Shaping a minibinder for a tetratricopeptide repeat protein

The surface this binder covers is built mostly from helices, with nonpolar side chains lying among polar and charged ones. It belongs to a tetratricopeptide repeat protein from Hyphomicrobiales, and the sequence used here may be just one domain of that protein. All structures and binding changes described here are computed, not measured.

The target sequence is: MQEPTDVKYYPSDEPVRMGLEQYNRGNYGISQRYFKDAVEKAPRDVTAWVGLAASYDKLRRFDLADQAYAQAIRLGGETVQILNDQGYSLMLRGNLNGARRKFERAYSLDPGNPVIANNLELLNGSRKFIERPPNNQP

The starting minibinder, 71 residues long, is: MTLRELLLEFRRVSPAPFIYTLFAQLHKEMKRKLESGEMSREEVLAVIEEKTEGFLEEQKELVRKIVELDL

Modelled complex:
């Protein structure tokens, strides 16, 4: 029995939820398998492709991460969120110029975004995080 | 606490920007729908709870603070 489109359109909802949970727990191999199942069940689920890419980043399988990011972009465009995740992926592999270009593109789409601004400051080396307030309760 | 401070704290406690980026996109979309009248506050809160079900409890606490402050 099919559910109505406006209620549930992605048969990937359950594996995406499980992948997210495992990713948060640091179980990146397991999260990768859940997100791979998700994209096989619903190849148009952008969230599932981004989760798969992020899992591949943590497994240092960067060629596969790039392929998954490309699918997410093909389906949903170059969103601020995807560009930021790609920038992080490039930082993990030491491609700091590539990371900067991704963060700059993200910033142009959402000027003033504090997370993107912070990432650009990291790459510029103009301030170390040790100069900002300690990460404790306000 | 400002929204900026809460979002940066959320990023700090997340394993990578994927979790933060997922929530940031969700928050932005829900705020737009709430402000346009497309969704009620009750509907927005229900979607946020559903989509953050897999988050860690520390992350969920920050989500609640952000929602209370900005939605």
């Amino acid at each position: 029995m099919q559910e109505p489109t406006d209620v549930k359109y992605y048969p990937s909802d359950e594996p995406v939820r499980m992948g997210l949970e495992q990713y948060n727990r640091g179980n990146y191999g397991i999260s990768q398998r859940y997100f791979k199942d998700a994209v096989e069940k619903a190849p148009r689920d952008v969230t599932a492709w981004v989760g798969l890419a992020a899992s591949y980043d943590k497994l240092r399988r960067f060629d596969l991460a790039d392929q998954a990011y490309a699918q997410a972009i093909r389906l949903g465009g170059e969103t601020v969120q995807i560009l930021n995740d790609q920038g992080y992926s490039l930082m993990l592999r030491g491609n700091l110029n590539g990371a900067r270009r991704k963060f700059e593109r993200a910033y142009s789409l959402d000027p003033g975004n504090p997370v993107i601004a912070n990432n650009l400051e990291l790459l510029n080396g103009s301030r170390k995080f040790i100069e900002r307030p300690p990460n404790n309760q306000p | 606490m400002t929204l900026r401070e809460l979002l940066l704290e959320f990023r700090r406690v997340s394993p990578a920007p994927f979790i933060y980026t997922l929530f940031a996109q969700l928050h932005k979309e829900m705020k737009r729908k709430l402000e346009s009248g497309e969704m009620s506050r009750e509907e927005v809160l229900a979607v946020i709870e559903e989509k953050t079900e897999g988050f860690l409890e520390e992350q969920k606490e920050l989500v609640r603070k952000i929602v209370e402050l900005d939605l």

Each round makes one mutation in the binder and compares the variant with the working design, meaning the best design so far.

Relative to the starting design, would F18I be expected to raise or lower binding? Lower it, most likely. Phe18, in the binder's second helix, sits in a pocket lined by target Leu20, Tyr23, Phe35, Val50, Gly51 and Ala54. With isoleucine there, the binder cannot be placed reliably on the target. Isoleucine is also hydrophobic, but it is shorter and branches next to the backbone, so it probably cannot fill the space that the flat ring occupies.

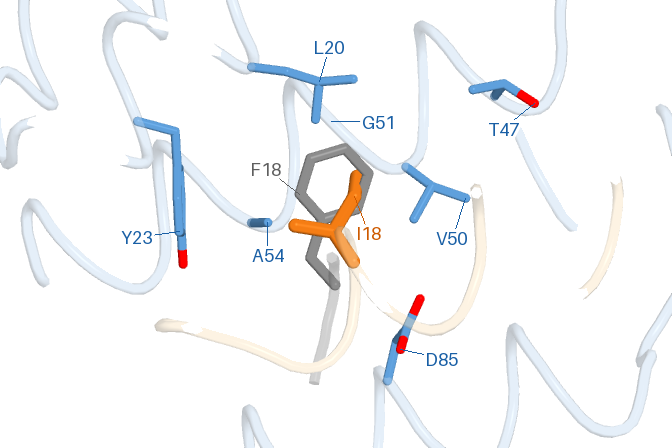
F18I is shown with the old side chain in gray, the new one in orange and target residues in blue, including Leu20, Tyr23, Val50 and Ala54. In every panel, a dashed line is a polar contact in that particular model; the text goes by what most predictions agree on, which may be fewer bonds.

What does Y20I do to predicted affinity? It lowers it. Binder Tyr20, also in the second helix, rests against target Val115, while the isoleucine variant has no dependable modelled position. A broad aromatic ring may reach that valine more easily than a compact branched side chain does. Tyr20 stays.

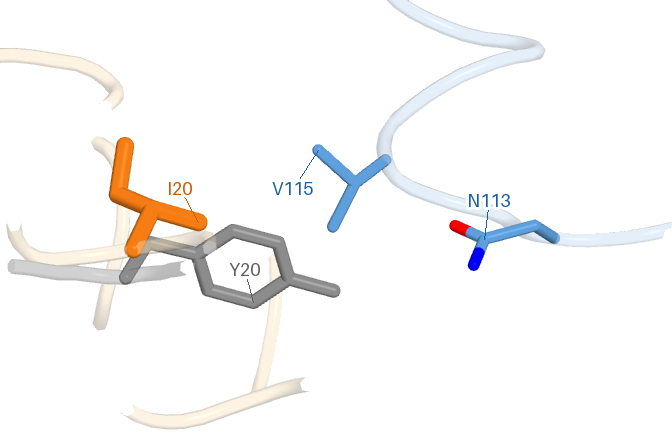
Y20I is shown with target Asn113 and Val115.

Does F18R hurt binding? Yes, it is predicted to. The phenylalanine's contacts in the target pocket give way to an uncertain complex. Arginine has length to spare, but burying its charge among largely nonpolar residues would be costly. Taken with the isoleucine result, this suggests that the pocket needs both the right shape and a nonpolar occupant.

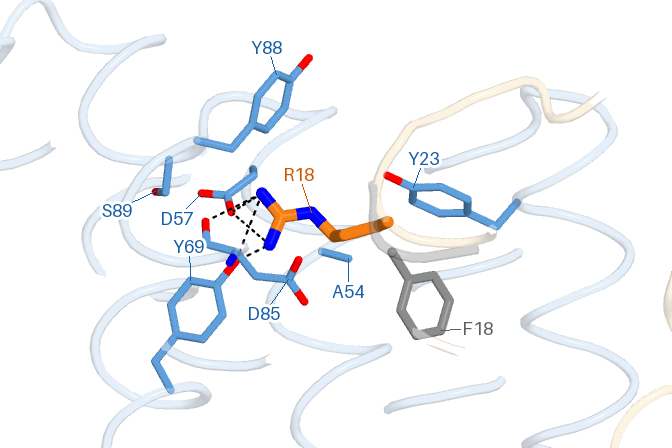
F18R is shown with target residues including Tyr23, Ala54, Asp57, Asp85 and Tyr88.

How should Q25E rank against the working design? About level in predicted binding. Gln25, in the binder's second helix, lies against target Gln81, and glutamate only grazes that residue. Elsewhere, the backbone of binder Phe18 gains a hydrogen bond to target Asp85. These small changes may offset each other, or the site may simply tolerate a polar side chain of similar shape. The mutation is not carried forward.

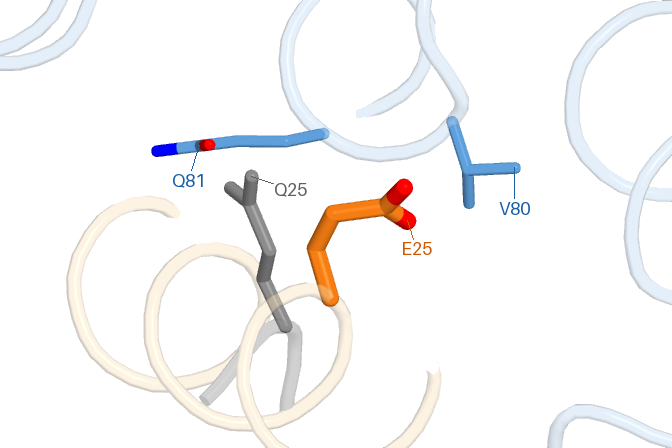
Q25E is shown with target Val80 and Gln81.

In which direction does L7Y shift predicted affinity? Upward, by a large margin. Leu7, in the binder's first helix, makes no consistent contact with the target, whereas tyrosine lies against target Pro114 and Val115. Its ring plausibly covers a nonpolar patch that leucine leaves open.

Hydrogen bonds also appear from binder Arg11 to the backbone of target Asn118, and from binder Tyr20 to target Asn119. Binder Glu50 comes close to the similarly charged target Asp13, but any repulsion seems to be outweighed. The L7Y variant becomes the working design.

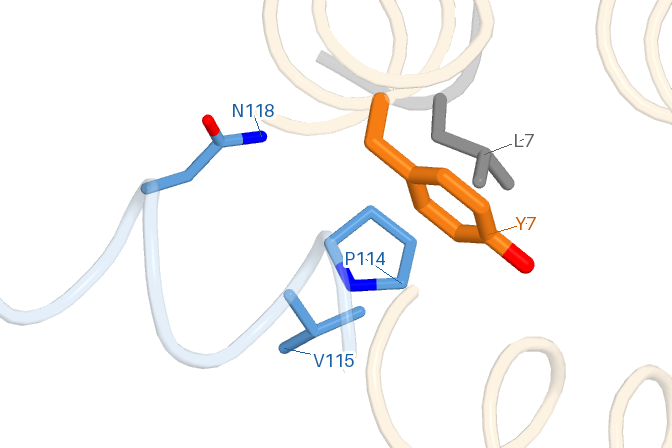
L7Y is shown with target Pro114, Val115 and Asn118.

How does R11L rate as a change to binding? Very harmful, according to the prediction. Arg11 reaches from the binder's first helix to hydrogen bond with the backbone of target Asn118. A leucine side chain cannot make that bond, and no convincing arrangement of the two proteins emerges. The long polar side chain may help fasten this helix to the target.

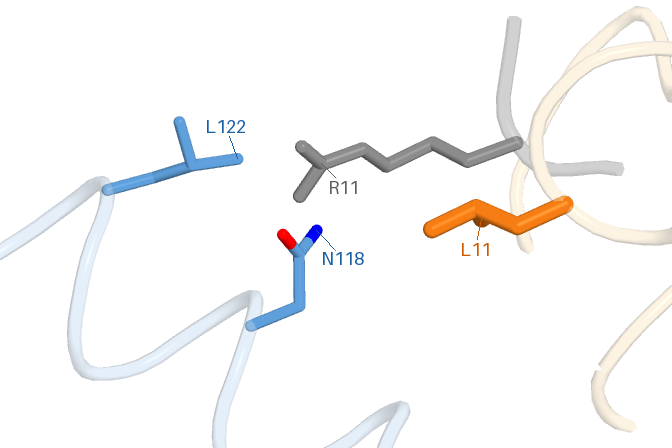
R11L is shown with target Asn118 and Leu122.

Would P17I be expected to strengthen or weaken binding? Most likely weaken it, and greatly. Pro17 sits at the start of the binder's second helix, against target Tyr88. With isoleucine, the binder's placement becomes uncertain. Proline fits well against aromatic rings and also restricts the backbone, so the mutation may cost both a contact and the local shape that presents neighbouring Phe18.

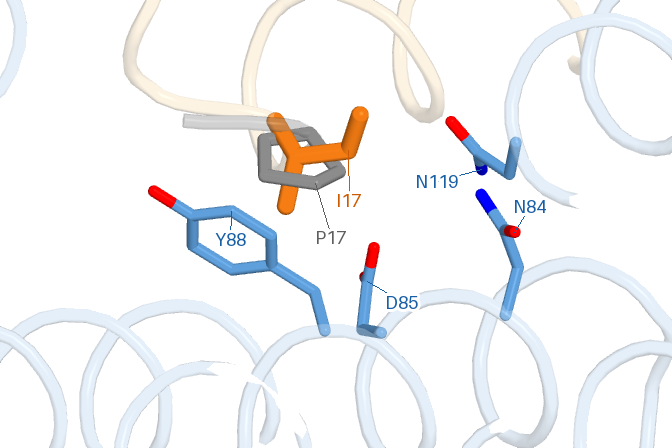
P17I is shown with target Asn84, Asp85, Tyr88 and Asn119.

What effect does R11T have on affinity? The computed affinity falls. Threonine only brushes target Asn118, where arginine forms a hydrogen bond to the backbone. Binder Pro15 gains contact with target Asn24, but binder Gly54 loses its backbone hydrogen bond to that residue. Since neither leucine nor the polar threonine can stand in for Arg11, the position appears to need reach as well as a hydrogen bond donor.

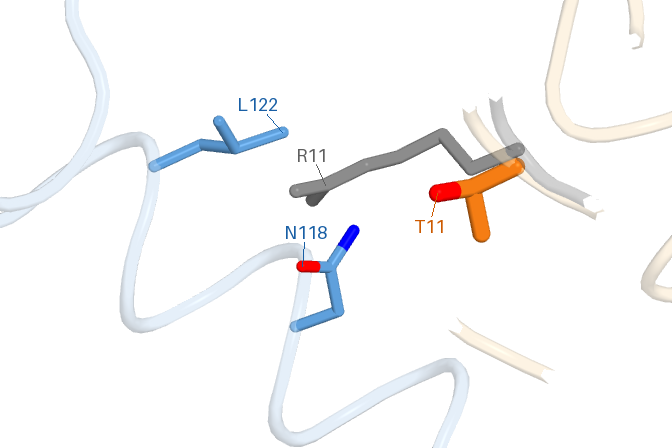
R11T is shown with target Asn118 and Leu122.

Does G54D hurt binding? Yes, severely, in the model. Gly54 lies in a binder loop and bonds to target Asn24 through its backbone, and the aspartate variant yields no trustworthy complex. Glycine permits backbone angles that other residues find difficult, so aspartate may distort the loop. Its added charge could also be unwelcome, and this round cannot separate the two effects.

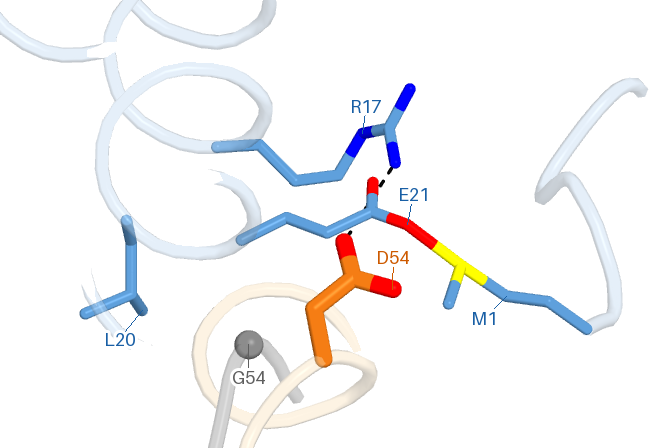
G54D is shown with target Met1, Arg17, Leu20 and Glu21.

Where should F18M rank against the working design? Below it in predicted binding. Methionine keeps the contacts with target Leu20, Tyr23, Phe35, Gly51 and Ala54 but misses Val50. The hydrogen bond between binder Tyr20 and target Asn119 also disappears. A flexible nonpolar chain can apparently enter the pocket without filling it as well as a rigid ring, so Phe18 is retained.

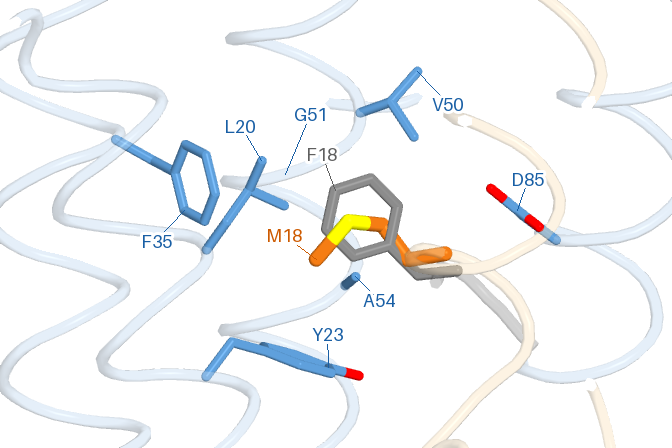
F18M is shown with target residues including Leu20, Tyr23, Phe35 and Val50.

Which way does Q59R move affinity? Sharply downward, the prediction says. Gln59, in the binder's fourth helix, forms a hydrogen bond with target Asn24, and with arginine the binding arrangement is left unresolved. Glutamine's neutral amide can both donate and accept hydrogen bonds. Arginine's longer, charged side chain only donates, which may suit this spot poorly.

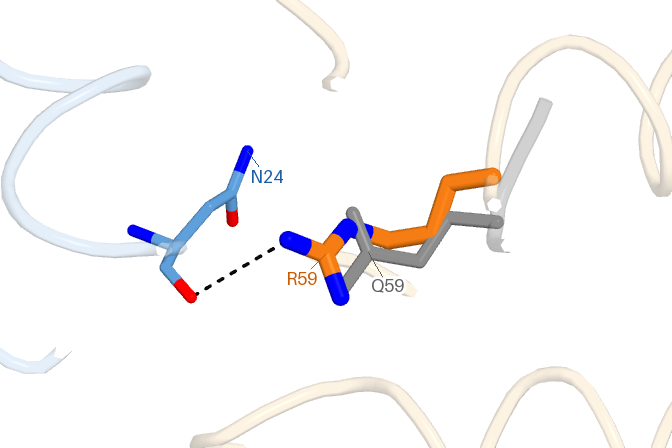
Q59R is shown with target Asn24.

How should F55K be rated for its effect on binding? Strongly harmful, by prediction. In the working design, the binder's loop residue Phe55 only skims target Asn24, and the lysine variant cannot be positioned with confidence. So faint a contact does not explain so large a loss. The ring does meet target Leu20 in the starting design, and it may help organize the loop beside that nonpolar surface.

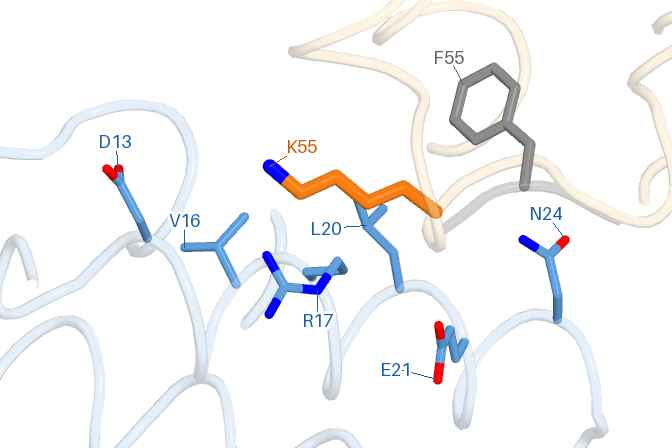
F55K is shown laid onto the earlier design's pose, with target residues including Arg17, Leu20, Glu21 and Asn24.

Would L56T be expected to raise or lower binding? Raise it, most likely. Both leucine and threonine at this binder loop position rest against target Asn24. The difference appears next door, where binder Phe55 now settles against target Leu20. The smaller, more polar threonine may let the loop sit more comfortably on the target. L56T joins L7Y in the working design.

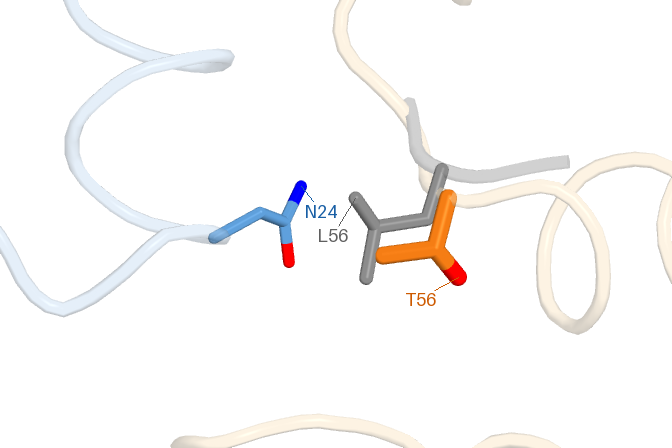
L56T is shown with target Asn24.

What does Q25M do to predicted affinity? It lowers it a great deal. Binder Gln25 now touches target Gln81 only lightly, and methionine makes similarly faint contact with target Val46 and Thr47. Farther away, binder Arg4 gains contact with target Pro114 but loses its salt bridge to target Glu121, and binder Arg11 loses its bond to the backbone of target Asn118.

The loss may therefore reflect a shift in how the first helix sits. Glutamate's neutral result on the starting design is consistent with a preference for a polar residue at binder position 25.

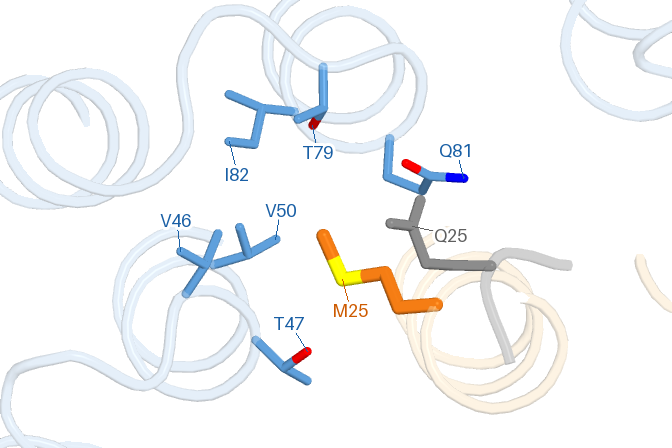
Q25M is shown with target residues including Val46, Thr47 and Gln81.

Does T21D hurt binding? Yes, a large drop is predicted. Thr21, in the binder's second helix, touches target Gln81 and Val115 and forms a hydrogen bond with target Asp85. Aspartate keeps the Gln81 contact and bonds to target Asn84, but it puts a negative charge beside Asp85. Trading a hydrogen bond to that acid for repulsion is the likely cost. Binder Tyr7 and Phe55 also lose contact with target Pro114 and Leu20, respectively.

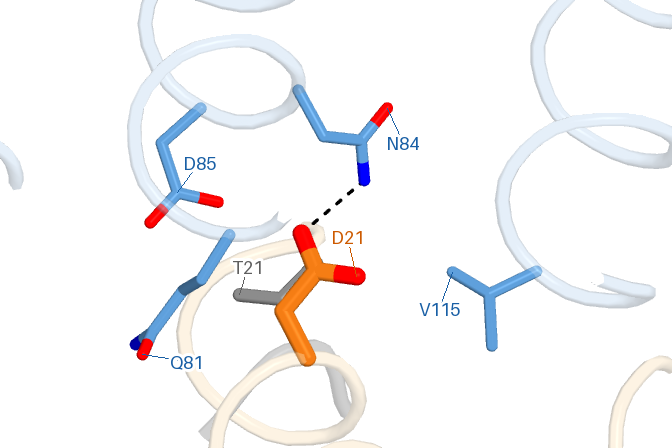
T21D is shown with target Gln81, Asn84, Asp85 and Val115.

How should A16G rank against the working design? Above it in predicted binding. Ala16, in the loop before the binder's second helix, lies against target Tyr23 and Tyr88, while glycine only grazes these and target Lys58. Binder Pro17 gains contact with target Asp85, and binder Arg4 gains a hydrogen bond to target Asn118, although binder Arg11 loses its packing against that asparagine. Removing the methyl group and freeing the backbone may let neighbouring residues fit better. A16G is carried forward.

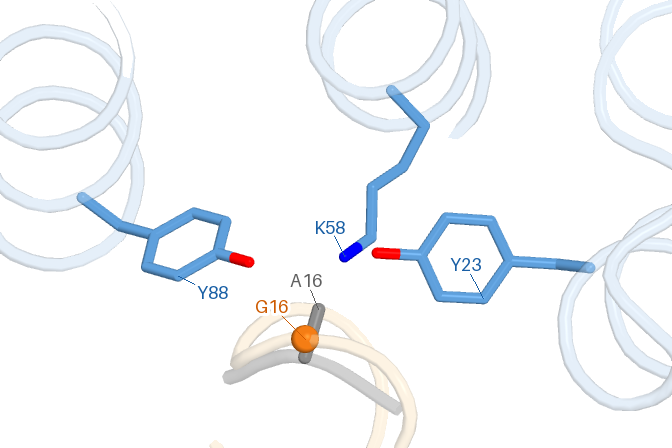
A16G is shown with target Tyr23, Lys58 and Tyr88.

The best design in the series is L7Y/A16G/L56T. It ranks far above the start in predicted binding, and its interface is modelled with confidence.

Its sequence is: MTLRELYLEFRRVSPGPFIYTLFAQLHKEMKRKLESGEMSREEVLAVIEEKTEGFTEEQKELVRKIVELDL

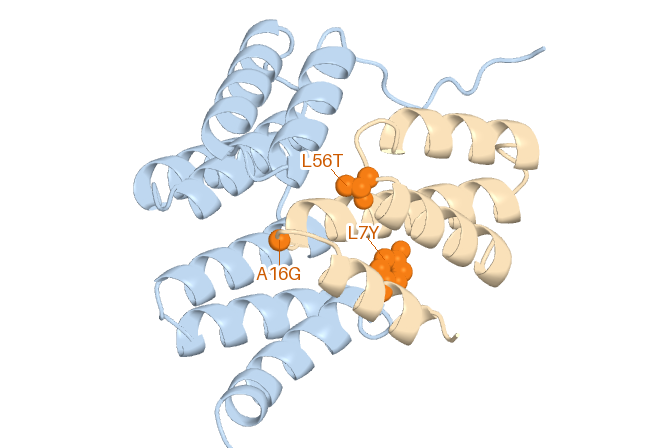
The whole final complex is shown with the target in pale blue, the binder in pale orange and the L7Y/A16G/L56T positions as orange spheres.

Against this target, the predictions favor a nonpolar anchor supported by well-placed polar contacts. Binder Phe18 fills the pocket around target Leu20, Tyr23 and Phe35, and binder Pro17 meets target Tyr88. Aromatic side chains at binder positions 7 and 20 cover the target's Pro114 and Val115 patch. Binder Thr21 offers a neutral hydrogen bond partner to target Asp85, while the long side chains of binder Arg4 and Arg11 reach target Asn118, with Arg4 also pairing with target Glu121. Around target Asn24 and Leu20, the favored binder residues are Gly54, Phe55, Thr56 and Gln59.

The predictions also favor the smaller residues tried at binder loop positions 16 and 56, apparently because their neighbours then fit better. They argue against replacing the rings at binder positions 17, 18 and 20, shortening Arg11, or putting methionine at position 25. They also disfavor the charged replacements tried at positions 18, 21, 54, 55 and 59, with an acid facing target Asp85 the most clearly explained mismatch.